The target is a bacterial NIF system FeS cluster assembly NifU C-terminal domain-containing protein, possibly just one domain of it.

Target sequence: MEISEEKIRDILDSLEWLMDAHDSSAELVELKGNTAIIQLSGQCAVCDTNCIEDSLYQELPEAEFIFR

Starting binder: DPNPLELRLRRRVRRSSVRLVRREFLLTARAFVRFLRRKHGLRAVRFEARQSADGALVELFFRADNPPGPLSPKAIRTFRFFRAHLRRFLARQ

Modelled complex:
């Protein structure tokens, strides 16, 4: 199944509450094939428990995510 | 309400973690309520964290009622994220 930027942004939108709870944000920077680069900002950017990673892989198990 | 968003999680945690568990739950529950009101309409919402007399058993309760109709797949998905996050967070405590 092919991954789209729209689908990734939709999943990120559904995680807005979690990022908001921690004064943070996440943004899709680039999608190359099945590899998505996600920019984290705020407290989650320095947290070792990337709060959205598990949810992203739960929805898109075939993708690879790089968090920066 | 035919389709409430409800969770009840009951977990024994380290006593030193109870305050952290309560804080994380209240932060994420309040943020999730803001999200529901903004994206999916207004709901009657209750949430609560309780602890046992010995202080180590924590019970987390959340319920959102009164959707104007059947819940969207997006609302259901977002609630599953909320529940999964809390389960993972509790497991680490």

All structures here are modelled, so every effect on binding is a prediction rather than a measurement.

Problem: The binder's Thr28 rests on target Trp17, Arg34 pairs with target Asp20, Lys74 pairs with target Asp10 and Asp13, and Arg92 grazes target Thr49. What comes of alanine in place of Thr28, arginine in place of Lys74, and glutamate in place of both Arg34 and Arg92?

Solution: The modelled interaction gets much weaker. Arg74 keeps both salt bridges, but the binder loses those to Asp20 and Glu16. Trading positive charges for negative ones probably suits this acidic surface poorly.

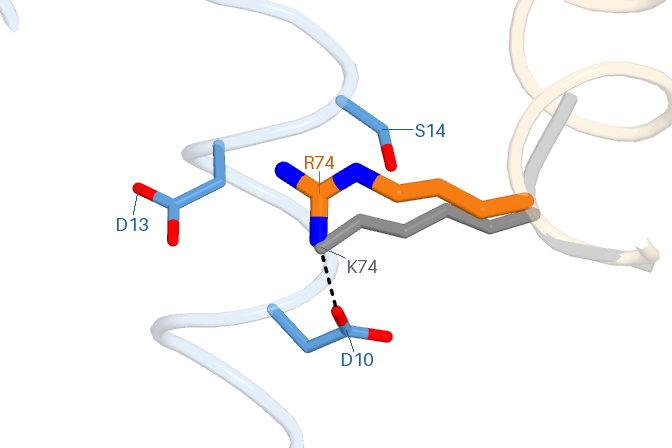
Arginine (orange) in place of Lys74 (gray), with target Asp10, Asp13 and Ser14 (blue). Dashes in these pictures mark polar contacts in a single prediction; the description keeps to bonds found in a majority of the models.

Problem: Binder Phe32 and Phe82 both lie against target Trp17. How does the design fare with methionine in place of Phe32 and aspartate in place of Phe82?

Solution: It is far inferior by the score, and no reliable pose emerges. Losing two aromatic neighbours and gaining a charged one may leave the target's tryptophan poorly accommodated.

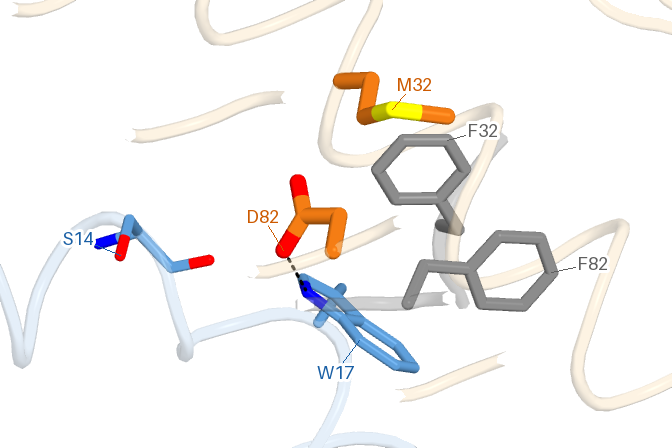
Aspartate in place of Phe82 and methionine in place of Phe32, with target Ser14 and Trp17.

Problem: Binder Phe81 covers target Ile11, Ser14, Leu15, Ser55 and Glu59, while Phe82 meets target Trp17. What about methionine in place of Phe81 and glutamate in place of Phe82?

Solution: The incumbent, still the starting design, is far superior by the score. The variant cannot be placed with confidence, and an acid at position 82 is again a suspect.

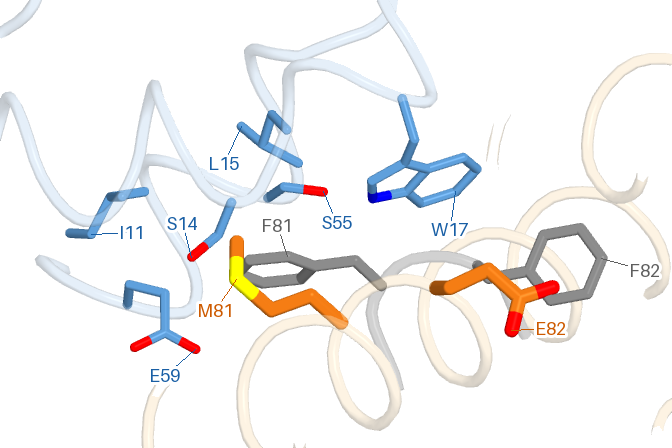
Methionine in place of Phe81 and glutamate in place of Phe82, with target Leu15, Trp17 and Glu59.

Problem: Binder Thr78 only brushes target Ser14 and Trp17, whereas His85 sits against target Trp17 and Leu18. What follows from tryptophan in place of Thr78 and methionine in place of His85?

Solution: A much weaker modelled interaction. Trp78 reaches target Ser14 and Leu15, and Met85 target Leu18 and Cys51, but the binder shifts and its first helix loses contacts, including the bridge to target Asp20. The added bulk may force that shift.

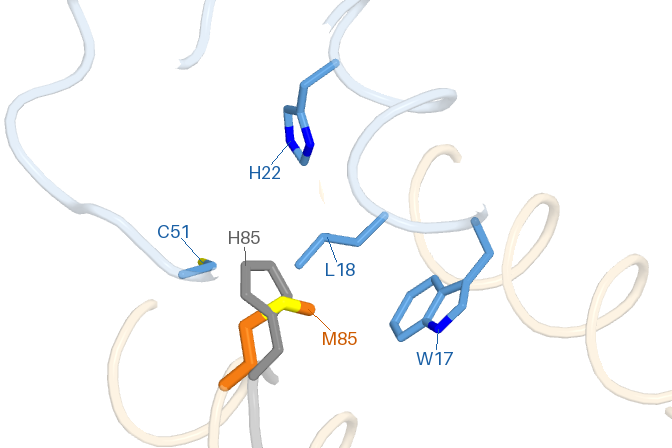
Methionine in place of His85, with target Trp17, Leu18 and Cys51.

Problem: Binder Lys74 bridges to target Asp10 and Asp13, and Arg88 to target Asp54. What happens with asparagine in place of Lys74 and tyrosine in place of Arg88?

Solution: The modelled interaction gets weaker. Asn74 hydrogen-bonds to target Ser14 and Tyr88 scarcely reaches target Asp54, apparently too little to repay the lost charge pairs.

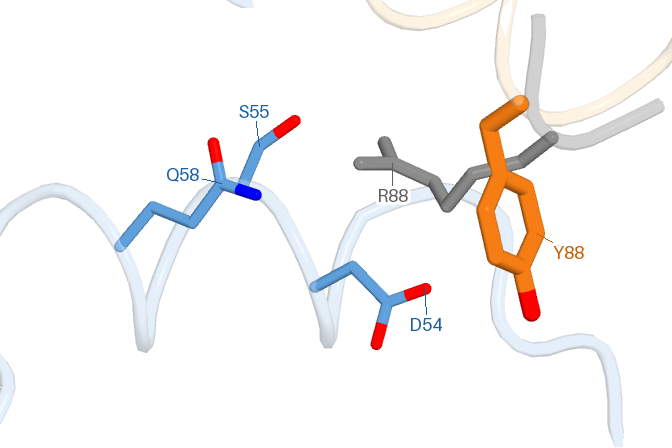
Tyrosine in place of Arg88, with target Asp54, Ser55 and Gln58.

Problem: Binder Glu24 hydrogen-bonds to target His22, while Phe32, Phe81 and His85 cover the patch around target Leu15 and Trp17. What if we have glutamine in place of Glu24, isoleucine in place of Phe32, asparagine in place of Phe81 and arginine in place of His85?

Solution: By the score this is far inferior, and its placement is uncertain. Removing three rings probably strips away too much packing.

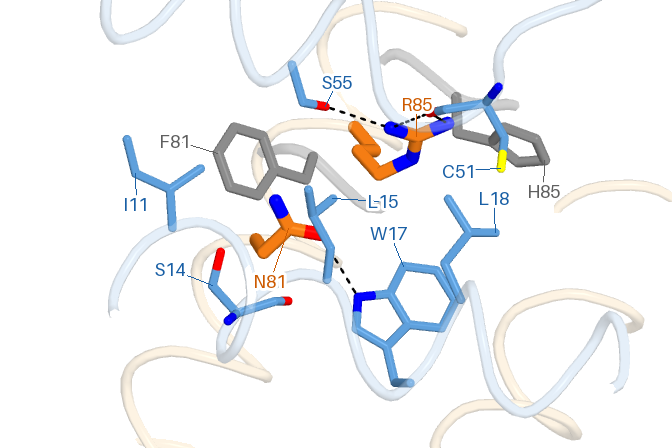
Asparagine in place of Phe81 and arginine in place of His85, with target Leu15, Trp17 and Leu18.

Problem: Binder Leu26 makes no lasting target contact, and Phe35 leans on target Trp17. What is the effect of glutamate in place of Leu26 and glutamine in place of Phe35?

Solution: The modelled interaction gets stronger, and both edits enter the incumbent. Gln35 still lies against target Trp17 and adds hydrogen bonds to the target backbone at Asp13 and Trp17. Binder Lys39 and Thr78 gain backbone bonds too. Since Glu26 stays off the target, the amide is the likelier cause, though it is not tested alone.

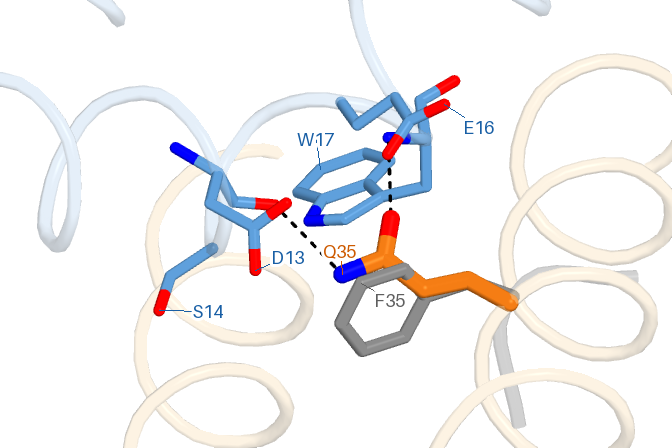
Glutamine in place of Phe35, with target Asp13 and Trp17.

Problem: Binder Arg22 has no regular partner on the target, and Phe81 spans the patch around target Leu15 and Glu59. How do leucine in place of Arg22 and glutamate in place of Phe81 compare?

Solution: The pair is superior by the score and is carried forward. Leu22 makes no lasting contact. Glu81 hydrogen-bonds to target Ser14 and lies against target Leu15 and Glu59. That bond may help, but with two negative charges so close, the contacts do not fully explain the gain.

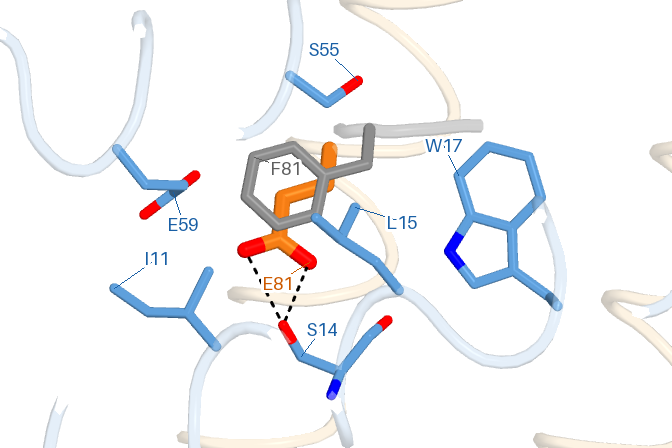
Glutamate in place of Phe81, with target Ser14, Leu15 and Glu59.

Problem: Binder Ala31 nestles against target Trp17, Asp20 and Ala21, and Gln35 now bonds to the target backbone at Ser14 and Trp17. What do serine in place of Ala31 and asparagine in place of Gln35 bring?

Solution: The modelled interaction weakens. Ser31 gains a bond to the backbone of target Trp17, but Asn35 keeps only its packing. One carbon shorter than glutamine, it plausibly cannot reach the backbone.

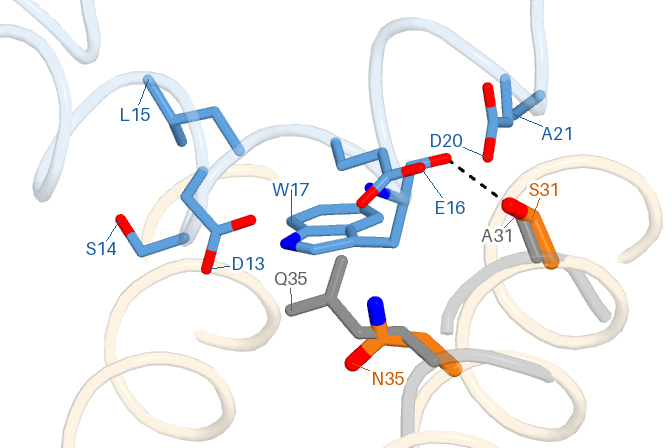
Serine in place of Ala31 and asparagine in place of Gln35, with target Ser14, Trp17 and Ala21.

Problem: Binder Ala31 and Phe82 touch target Trp17, Lys39 pairs with target Asp13 and Glu16, and Arg77 with target Asp10. What results from methionine in place of Ala31, leucine in place of Lys39, glycine in place of Arg77 and valine in place of Phe82?

Solution: The variant is far inferior by the score and has no dependable pose. Lost charges, a lost ring, crowding and a helix-loosening glycine could all contribute.

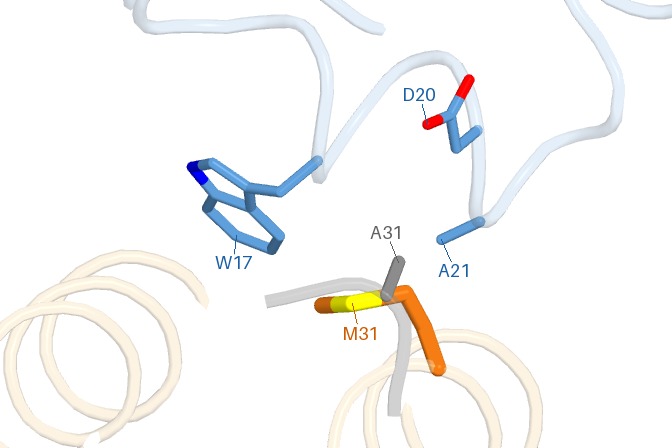
Methionine in place of Ala31, with target Trp17, Asp20 and Ala21.

Problem: Binder Glu81 sits near target Glu59, and Phe82 against target Trp17. How does the round go with lysine in place of Glu81 and tyrosine in place of Phe82?

Solution: The modelled interaction becomes much weaker, although Lys81 bridges to target Glu59 and Tyr82 still meets the tryptophan. Binder Arg77 loses its bridge to target Asp10, and Gln35 loses a backbone bond. Those losses, or the cost of burying a hydroxyl, may outweigh the new pairing.

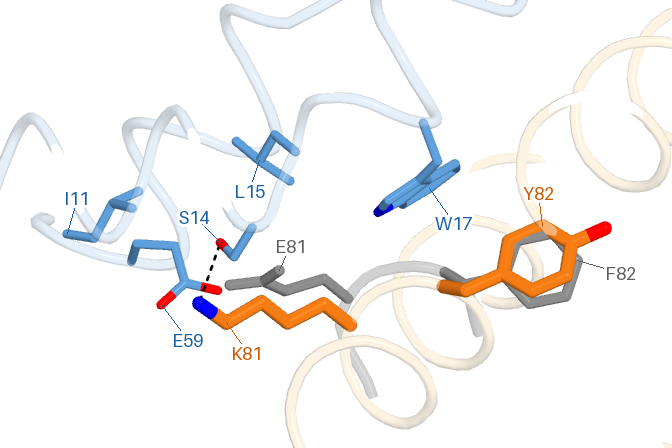
Lysine in place of Glu81 and tyrosine in place of Phe82, with target Ser14, Trp17 and Glu59.

Problem: Binder Glu24 bonds to target His22, and Phe82 adjoins target Trp17. What about arginine in place of Glu24 and leucine in place of Phe82?

Solution: This is far inferior by the score, with no trustworthy placement. Hydrophobicity alone may not suffice at position 82, though the charge reversal could equally be responsible.

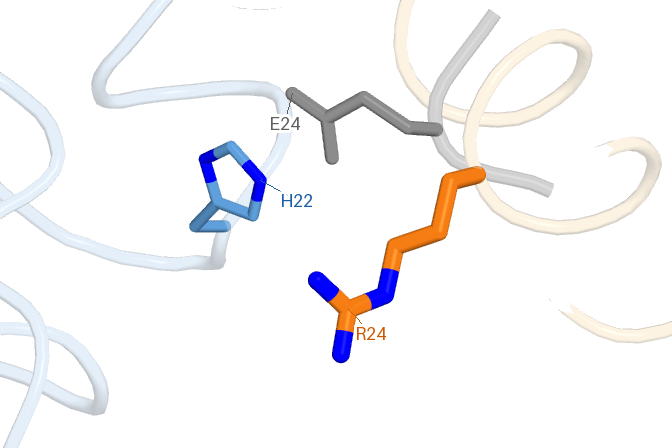
Arginine in place of Glu24, with target His22, the variant laid onto the earlier design's pose.

Problem: Binder Glu26 is off the interface, Phe32 and Gln35 contact target Trp17, and Glu81 bonds to target Ser14. What comes of phenylalanine in place of both Glu26 and Glu81, leucine in place of Phe32 and asparagine in place of Gln35?

Solution: The two designs are about level by the score, so the incumbent stays. Leu32 and Asn35 both touch the target's tryptophan, and Phe81 recovers its broad footprint. That packing may offset the lost hydrogen bonds.

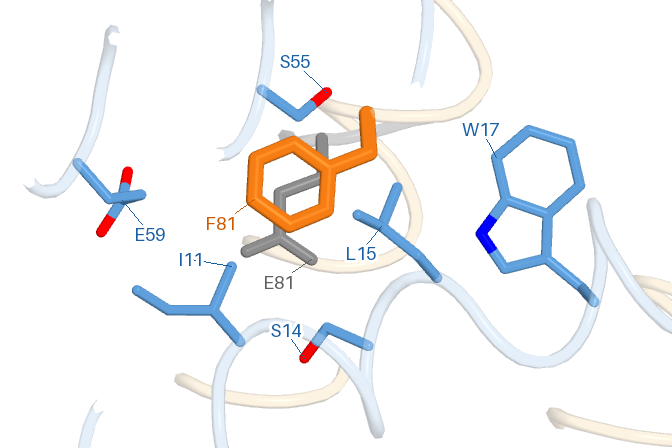
Phenylalanine in place of Glu81, with target Ile11, Leu15, Ser55 and Glu59.

Problem: Binder Glu81 bonds to target Ser14, while Arg88 lies along target Asp54 and bonds to target Ser55 and Gln58. What happens with aspartate in place of Glu81 and glutamine in place of Arg88?

Solution: The modelled interaction gets much weaker. Asp81 loses the serine bond yet remains near target Glu59, and Gln88 only skims the surface. The shorter acid seems to keep the repulsion without the compensation.

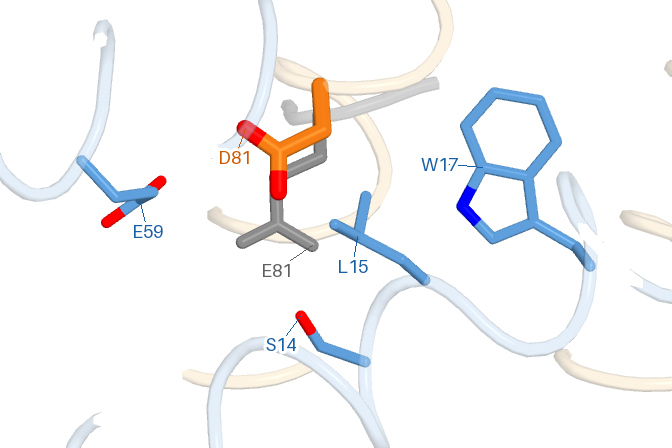
Aspartate in place of Glu81, with target Ser14, Leu15 and Glu59.

Problem: Binder Gln35 bonds to the target backbone, Lys39 pairs with target Asp13 and Glu16, and Lys74 and Arg77 with target Asp10. What follows from valine in place of Gln35, glycine in place of Lys39, phenylalanine in place of Lys74 and serine in place of Arg77?

Solution: By the score, the incumbent is far superior. The variant docks differently, with Val35 on target Leu18 and Phe74 on target His22, suggesting that the polar contacts help set the binder's position.

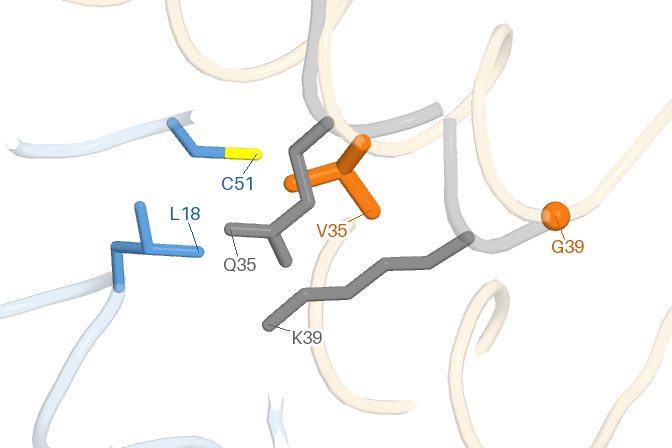
Valine in place of Gln35 and glycine in place of Lys39, with target Leu18 and Cys51, the old binder laid onto the new pose.

Problem: Binder loop residues Arg43 and Pro67 lack lasting target contacts, Lys74 pairs with target Asp10, and Glu81 touches target Ser14, Leu15 and Glu59. What do serine in place of Arg43, arginine in place of Lys74, and leucine in place of both Pro67 and Glu81 bring?

Solution: The modelled interaction gets stronger, and all four edits are kept. Arg74 preserves the bridge, Leu81 fits against target Ser14, Leu15, Ser55 and Glu59, and Arg77 regains hydrogen bonds to target Asp10 and Ser14. Packing without charge repulsion is a plausible reason, though the other edits may contribute.

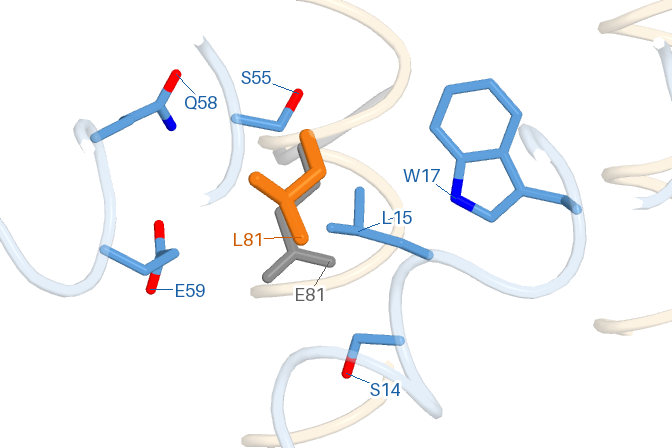
Leucine in place of Glu81, with target Ser14, Leu15, Ser55 and Glu59.

Problem: Binder Arg77 engages target Asp10, Ser14 and Glu59, and Leu81 covers the patch around target Leu15. How do lysine in place of Arg77 and asparagine in place of Leu81 fare?

Solution: They are inferior by the score. Lys77 bridges only to target Glu59, while Asn81 touches target Leu15 and bonds to target Gln58 and Glu59. These links probably cannot replace arginine's several bonds and leucine's wider packing.

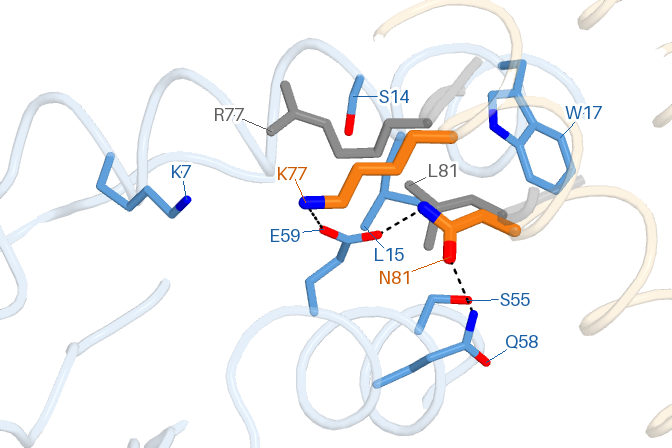
Asparagine in place of Leu81 and lysine in place of Arg77, with target Leu15, Gln58 and Glu59.

Problem: Binder His85 rests on target Trp17, Leu18 and Cys51, and Arg92 now pairs with target Asp54. What results from leucine in place of His85 and tyrosine in place of Arg92?

Solution: A much weaker modelled interaction. Leu85 keeps the same neighbours, but Tyr92 has no lasting target contact. The lost salt bridge may be to blame, or leucine may fit less well than histidine's flat ring.

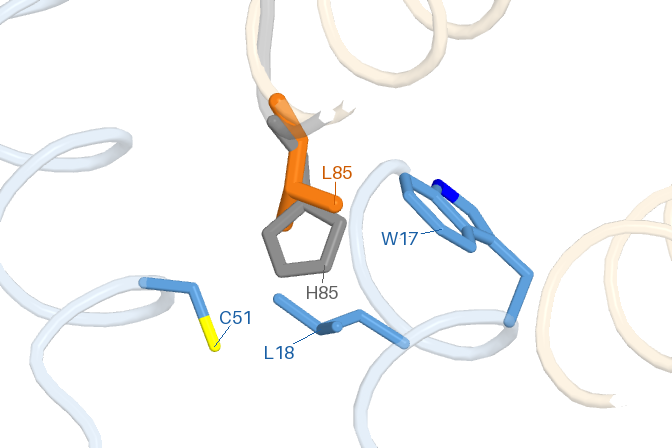
Leucine in place of His85, with target Trp17, Leu18 and Cys51.

The best design comes from the sixteenth round and is far superior to the start by the score, with a confidently predicted interface. It carries Leu22, Glu26, Gln35, Ser43, Leu67, Arg74 and Leu81.

Final binder: DPNPLELRLRRRVRRSSVRLVLREFELTARAFVRQLRRKHGLSAVRFEARQSADGALVELFFRADNLPGPLSPRAIRTFRLFRAHLRRFLARQ

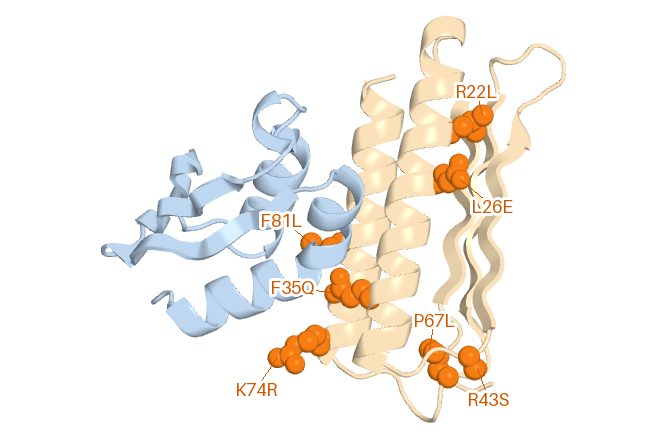
The final complex, with the target pale blue, the binder pale orange and side chains that differ from the start as orange spheres.

What does this target want from a binder? No edit is tested alone, so each preference is an inference. The predictions favor two helices enclosing target Trp17 with binder Thr28, Ala31, Phe32, Gln35, Phe82 and His85. Glutamine at 35 offers both packing and the reach to bond to the target backbone. At 81 they favor leucine against target Leu15, although phenylalanine and glutamate are also accommodated.

Around this core, the predictions favor positive side chains facing the target's acids: binder Arg38 and Lys39 at Glu16, Arg74 and Arg77 at Asp10, and Arg88 and Arg92 at Asp54. Binder Glu24 adds a hydrogen bond to target His22. They disfavor stripping those charges, short polar side chains at 81, and above all replacing Phe82 or His85, since every variant lacking either is far inferior by the score.